Target, a Nitrososphaerota protein with a restriction system Mrr-like N-terminal domain (possibly just one domain is shown): MIDEELRIHIKYGDLEAEFSGSPEAVYHQAVAFLEQAIPEYSLAKKIQYNVELKDLLERLGDFLAYNPEAGIFFLKDLSELPLQDAIYFIALKNYLEYRLGRREGPNTGIPDFSEYLPRINKKTLSNKVAELSKGVMLKRLDRGSYAITIQGIKYILDNYGQKRIGEQVSD

Starting minibinder, 78 residues: SRAARLALVKSLLARIITRLAAKAVKLVEPIEIEVEDKKGTIYDWRVRDEGDELVAELIGVSEGPYEPQIMRVPKAKQ

This is the structural model for those sequences.
């Protein structure tokens, strides 16, 4: 006769459990807890990430829209914006599509910029993008390849984004 | 005896980890386990496919009742 009581305490993130009993009972309870806790905790992290991305799109809802079939598209004519800001918006679109899994990378090339700004001479556009990439809002990844930075995203939000409830400062 | 109880605890932990590794579950937080006033933490594991087996390697374990740190799991029948 083996009369052994085993006590185990398990913590995973914010989830905790304690089990006591025979070794076999503790095994089954521990496995059941972990098999359920780990996938659900991972799902909760994914849901939190999607909410943050959703919030970004909502704050820019006057300029950007999302459709599962078309991806992210512009609601306003970018030619009505300062050239600098239009360039940042185009780079932001491709960055967001990368974050949504619709592009393989976060980069934007001169052809992409030119597609949305067809009235601007391609050489002039290329020179402007290269100039902007020397600042902090846009970074050069490779020859002819650029990506918006966190500072660039913040700039767009500060200048074009809707303010959150409870975060507004009285003018 | 104390040695027999420690062997039982180690066997229990190996069974738990082997079951999780067979499912290729990925950790997003450390697992903290306390048994008999001994505490240990598993920070991660890696699962490799070595043909007939899946191999689970425990990463960043602290001192505790954890043994072995590399476990081999026969593949499912499919």
């Amino acid at each position: 006769m083996i009369d052994e009581e085993l006590r185990i305490h398990i913590k995973y993130g914010d989830l905790e459990a304690e089990f006591s009993g025979s070794p076999e009972a503790v095994y089954h309870q521990a496995v059941a807890f972990l098999e359920q806790a780990i996938p659900e905790y991972s799902l909760a992290k994914k849901i939190q990430y999607n909410v943050e991305l959703k919030d970004l799109l909502e704050r820019l809802g006057d300029f950007l829209a999302y459709n599962p079939e078309a991806g992210i598209f512009f609601l306003k004519d970018l030619s009505e914006l300062p050239l600098q800001d239009a360039i940042y918006f185009i780079a932001l679109k491709n960055y967001l599509e990368y974050r949504l899994g619709r592009r393989e990378g976060p980069n934007t090339g001169i052809p992409d910029f030119s597609e949305y700004l067809p009235r601007i001479n391609k050489k002039t556009l290329s020179n402007k993008v290269a100039e902007l990439s020397k600042g902090v809002m846009l970074k050069r990844l490779d020859r002819g390849s650029y990506a918006i930075t966190i500072q660039g995203i913040k700039y767009i939000l500060d200048n074009y984004g809707q303010k959150r409830i409870g975060e507004q400062v009285s003018d | 005896s104390r040695a027999a109880r420690l062997a039982l605890v180690k066997s229990l932990l190996a069974r738990i980890i082997t079951r999780l590794a067979a499912k290729a579950v990925k950790l997003v937080e450390p697992i903290e386990i306390e048994v008999e006033d001994k505490k240990g933490t598993i920070y991660d594991w890696r699962v490799r496919d070595e043909g007939d087996e899946l191999v689970a390697e425990l990463i960043g374990v602290s001192e505790g009742p954890y043994e072995p740190q590399i476990m081999r799991v026969p593949k499912a029948k499919q």

The target site combines a strand, Leu6 to Tyr12, with a helical surface from Pro23 to Lys45. The binder lays its first helix against that surface, crosses Ile38 and Tyr41 with a loop, and pairs its first strand with the target's. All structures and outcomes here are computed, and none has been checked by experiment. Swaps always refer to the binder.

## Candidate 1

Val9Met/Arg15Ala/Val35Leu alters two helix positions and one in the strand. Val9 grazes target Leu6, Arg15 meets target Tyr27 and salt-bridges Glu24, and Val35 touches target Ile8. Predicted binding is about unchanged, so the parent sequence stays. Met9 finds no steady partner, Leu35 keeps its contact, and Ala15 loses the bridge. New backbone bonding between binder Glu36 and target Arg7 may compensate.

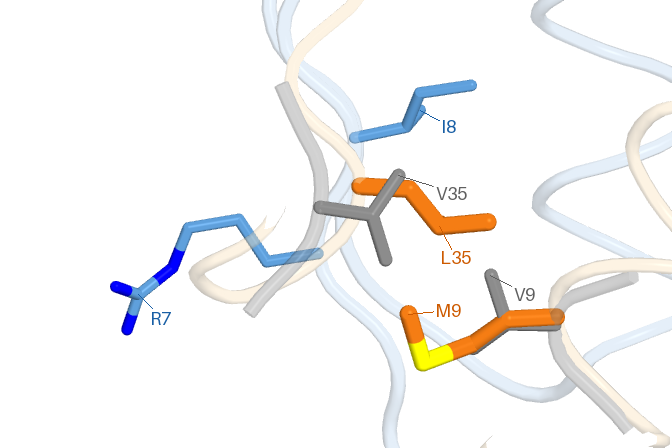
Val35Leu and Val9Met near target Arg7 and Ile8, with old side chains gray, new ones orange and target residues blue. In every panel, a dashed line is a polar contact in that particular model; the text goes by what most predictions agree on, which may be fewer bonds.

## Candidate 2

In Arg15Glu/Glu29Asp/Glu36Gly, Arg15 is again replaced, along with Glu29, which touches target Tyr12, Gly13 and Tyr41, and Glu36, which brushes target Leu6 and Arg7. The candidate ranks lower and cannot be placed reliably. Repulsion between Glu15 and target Glu24 is one possible cause.

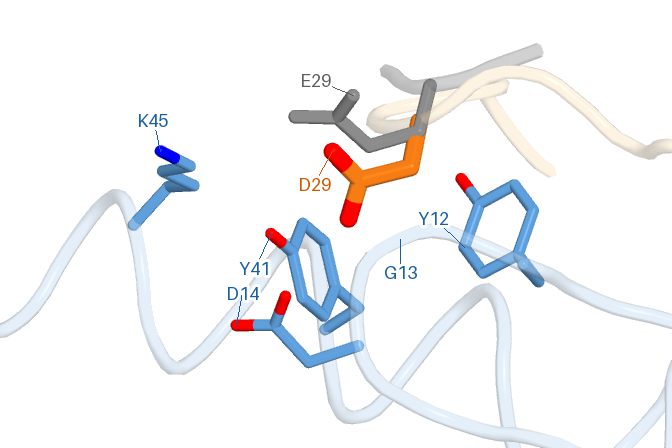
Glu29Asp overlaid on the parent pose, near target Tyr12 and Tyr41.

## Candidate 3

Arg15Met/Ile31Lys/Glu32Met combines another Arg15 swap with two in the strand, where Ile31 lies against target Tyr12 and Leu34, and Glu32 pairs with the backbone of target Lys11. It is predicted to bind worse, with an uncertain pose. Lys31 may be unwelcome as a charge in a hydrophobic patch.

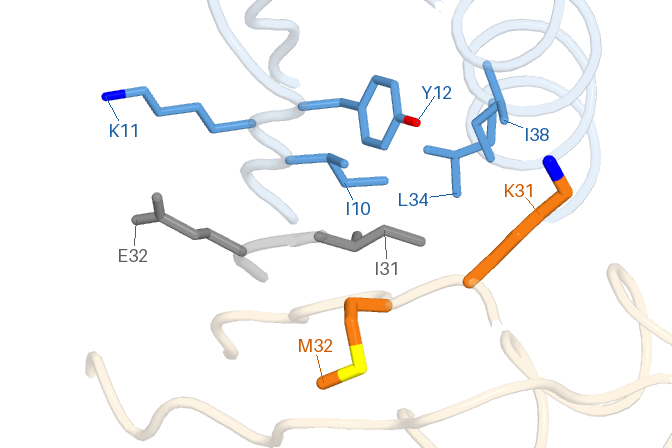
Ile31Lys and Glu32Met overlaid on the parent pose, near target Lys11, Tyr12 and Leu34.

## Candidate 4

Ile16Lys/Leu27Met/Val28Glu spans helix and loop. Ile16 touches target Tyr27, Ala30 and Val31, Leu27 covers target Ile38, and Val28 meets target Tyr12, Tyr41 and Ser42. A predicted gain makes this the parent sequence. Lys16 additionally reaches target Leu34, Met27 reaches Tyr12, and Glu28 keeps its predecessor's contacts. Binder Glu29 now hydrogen-bonds target Tyr41, and binder Glu34 salt-bridges target Arg7. These additions may help, but no single swap can be credited.

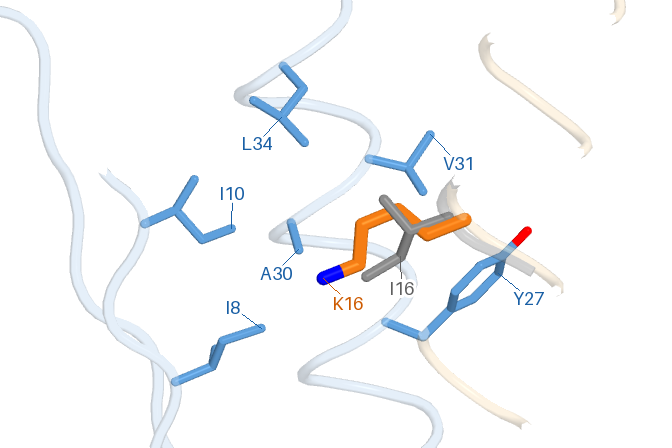
Ile16Lys among target Tyr27, Ala30, Val31 and Leu34.

## Candidate 5

Met27Leu/Lys38Ser restores the loop leucine beside target Tyr12 and Ile38, and replaces a lysine that skims target Asp3 and Glu5. The pair is predicted to boost binding and is carried forward. Leu27 keeps the same partners, while Ser38 hydrogen-bonds target Glu4 and the backbone of Glu5, plausibly securing the end of the paired strands.

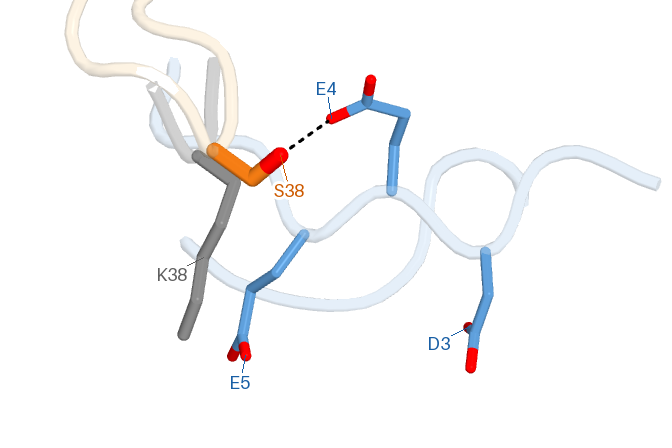
Lys38Ser beside target Asp3, Glu4 and Glu5.

## Candidate 6

Glu29Ala/Glu32Leu/Val35Ile involves the glutamate hydrogen-bonded to target Tyr41 and the strand residues facing target Lys11 and Ile8. The result is a predicted loss. Leu32 and Ile35 preserve their contacts, but Ala29 cannot make the side-chain hydrogen bond, and the bridge from binder Glu34 to target Arg7 disappears. Either could contribute.

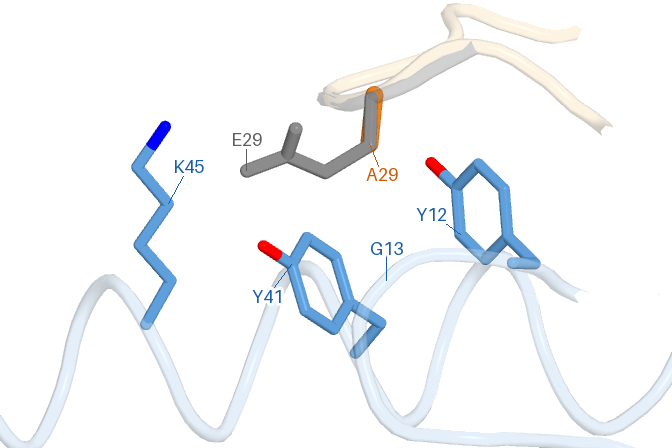
Glu29Ala near target Tyr12 and Tyr41.

## Candidate 7

Glu32Met changes only the residue paired with target Lys11. It ranks about level and is not kept. The backbone hydrogen bond survives, which suggests that the side chain matters little here.

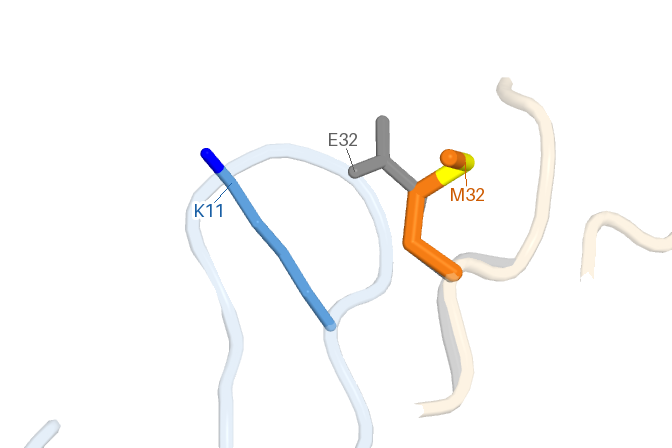
Glu32Met beside target Lys11.

## Candidate 8

Arg15Asn/Glu29Leu/Glu36Asp replaces the partners of target Glu24, Tyr41 and Arg7; in this parent sequence, Glu36 holds Arg7 by both backbone bonding and a salt bridge. The candidate is predicted to bind far worse and has no dependable pose. Disturbing several polar links together may be too costly.

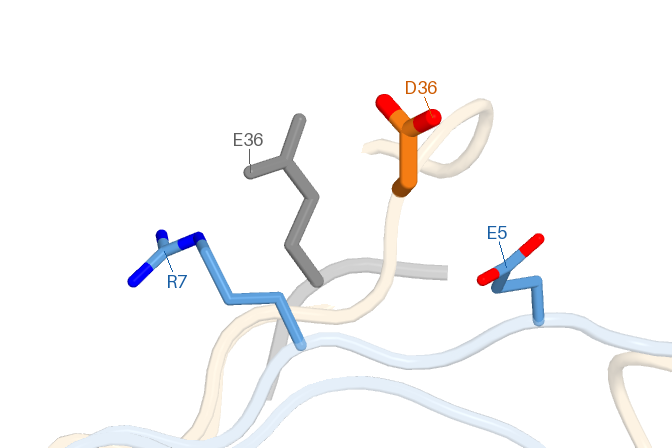
Glu36Asp overlaid on the parent pose, near target Glu5 and Arg7.

## Candidate 9

Arg19Tyr swaps a helix residue that touches target Val31 and salt-bridges Glu35. It is predicted to diminish binding. Tyr19 keeps the Val31 contact but offers Glu35 only a hydrogen bond, and binder Lys23 loses its own bridge there. This acidic spot appears to prefer a positive charge.

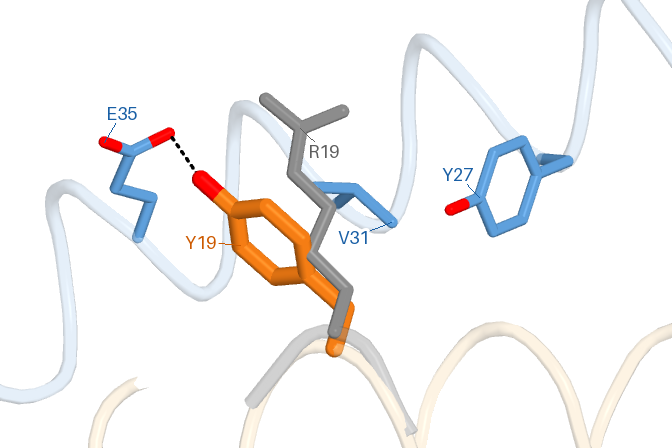
Arg19Tyr near target Val31 and Glu35.

## Candidate 10

Glu29Leu/Glu36Phe/Asp37Asn changes the glutamates bonded to target Tyr41 and Arg7, plus an aspartate lightly touching target Glu5 and Leu6. The predicted loss is large and the placement unreliable. Neither hydrophobic replacement can reproduce its glutamate's polar side-chain link, a possible explanation.

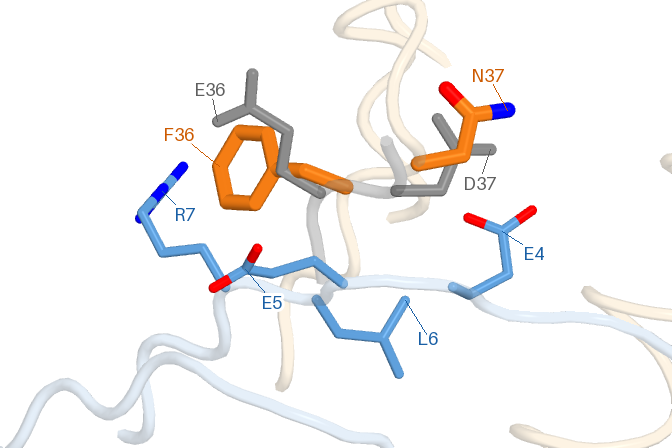
Glu36Phe and Asp37Asn overlaid on the parent pose, near target Glu5, Leu6 and Arg7.

## Candidate 11

Arg5His/Leu12Phe alters helix residues resting on target Glu4 and Pro23, respectively. This pair ranks lower. His5 touches target Leu6, and Phe12 spreads over Tyr27, Ala30 and Val31, while binder Arg15 loses target Glu24 and Tyr27. The bulky ring may be shifting the helix.

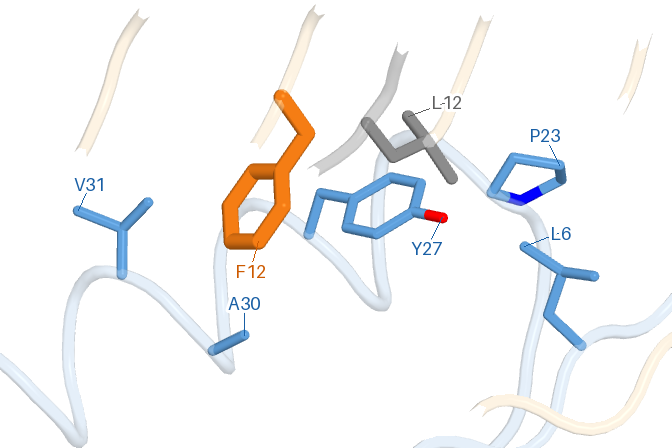
Leu12Phe near target Pro23, Tyr27, Ala30 and Val31.

## Candidate 12

Leu8Met changes a helix residue lying against target Glu4 and Pro23. Predicted binding holds steady, and the parent sequence remains. Met8 also reaches target Leu6, but either flexible hydrophobic chain seems adequate.

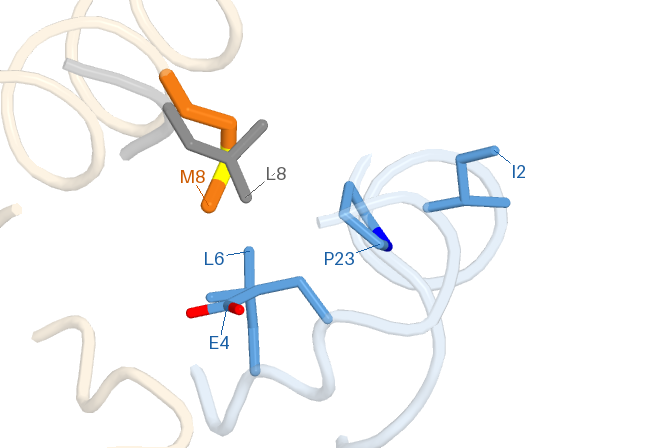
Leu8Met near target Glu4, Leu6 and Pro23.

## Candidate 13

Arg5Glu/Leu12Tyr/Glu29Gly replaces the residues contacting target Glu4, Pro23 and Tyr41, respectively. It ranks far lower, with no trustworthy pose. Like charges near target Glu4, a bulky ring at binder position 12 and a missing hydrogen bond are all plausible causes.

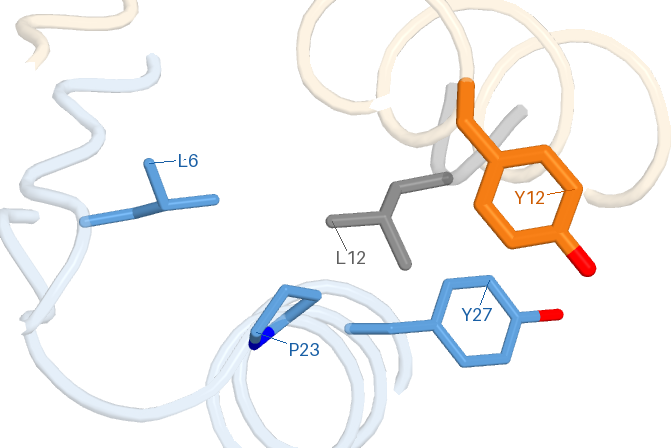
Leu12Tyr near target Leu6, Pro23 and Tyr27.

## Candidate 14

Glu29Arg/Ile31Leu/Val35Lys swaps the partner of target Tyr41 and the hydrophobic residues against target Tyr12, Leu34 and Ile8. Binding is predicted to fall sharply, and the pose is unresolved. Lys35 may suit Ile8 poorly, though the charge reversal at binder position 29 could also matter.

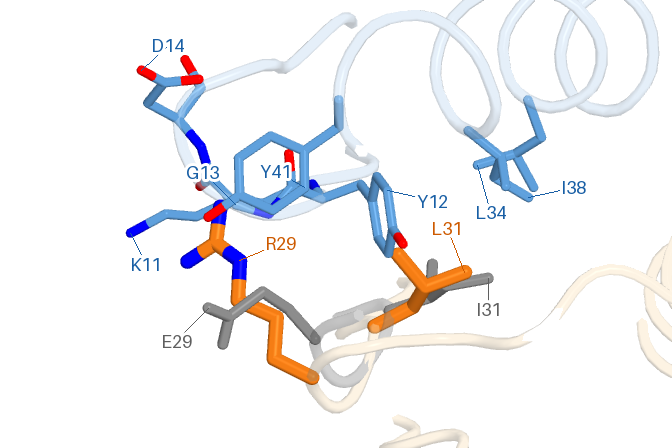
Glu29Arg and Ile31Leu overlaid on the parent pose, near target Tyr12, Leu34 and Tyr41.

## Candidate 15

In Lys23His/Leu27Phe/Ser38Thr, the outgoing lysine bridges target Glu35, the leucine touches target Tyr12 and Ile38, and the serine bonds target Glu4 and Glu5. A large predicted loss follows, without a reliable placement. Reduced charge or added bulk could be responsible, but the contacts cannot settle it.

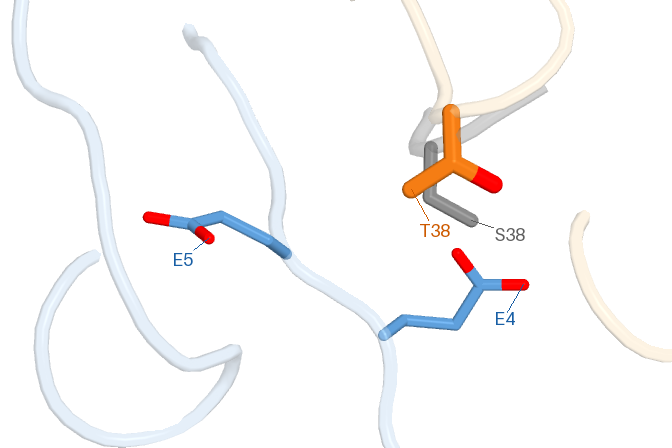
Ser38Thr overlaid on the parent pose, near target Glu4 and Glu5.

## Candidate 16

Ile33Ser changes a strand residue nestled against target Ile8 and Ile10. This swap alone is predicted to bind far worse and leaves the pose uncertain. Small, polar serine probably cannot fill the hydrophobic space beside those isoleucines.

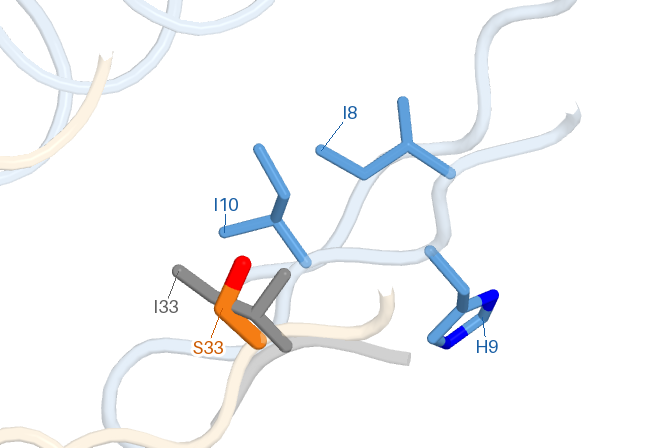
Ile33Ser overlaid on the parent pose, near target Ile8 and Ile10.

## Candidate 17

Lys16Ile restores the original residue where lysine touches target Tyr27, Ala30 and Val31. It is predicted to bind better and becomes the parent sequence. Ile16 contacts Tyr27 and Ala30, and binder Leu12 moves from target Pro23 to Val26 and Tyr27. An uncharged side chain likely suits this hydrophobic face, suggesting that candidate 4 gained despite its lysine.

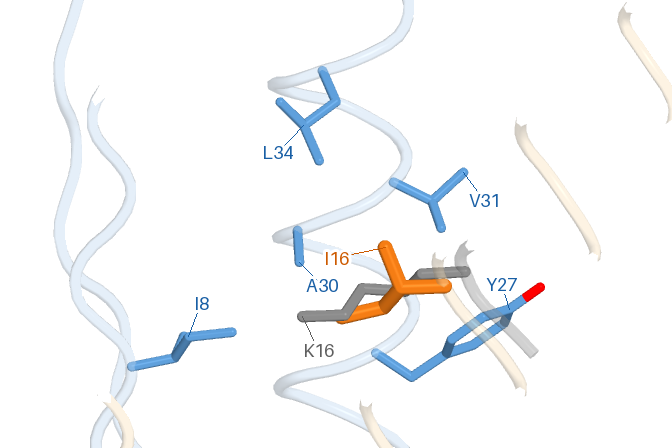
Lys16Ile among target Tyr27, Ala30, Val31 and Leu34.

## What the predictions favor

The best design is candidate 17: SRAARLALVKSLLARIITRLAAKAVKLEEPIEIEVEDSKGTIYDWRVRDEGDELVAELIGVSEGPYEPQIMRVPKAKQ

It differs from the start only by Val28Glu/Lys38Ser, yet is predicted to bind far better, with a confidently modelled interface. Neither swap was tested alone.

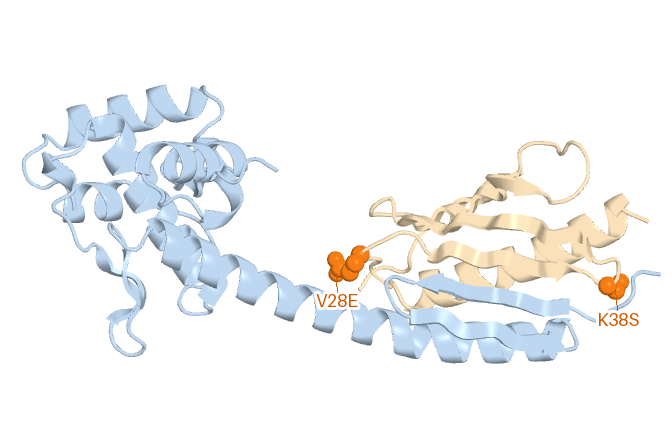
The final complex, with the target pale blue, the binder pale orange and side chains that differ from the start as orange spheres.

The predictions favor an aliphatic center. Single swaps support binder Ile33 against target Ile8 and Ile10, and Ile16 against target Tyr27 and Ala30. Binder Leu12, Leu20, Leu27, Ile31 and Val35 complete this surface, while the backbone at binder positions 32, 34, 36 and 38 pairs along the target strand.

Around that center, they favor complementary polar groups, most clearly binder Arg19 at target Glu35. The final model also pairs binder Glu34 and Glu36 with target Arg7, Glu28 with target Ser42, and Glu29 with target Tyr41. Binder Arg15 bridges target Glu24 but may be dispensable, and positions 8 and 32 tolerate methionine.

The clearest things to avoid are serine at binder position 33, lysine at 16 and tyrosine at 19. Aromatic rings at 12 and all replacements of Glu29 also accompany predicted losses, though always alongside other swaps.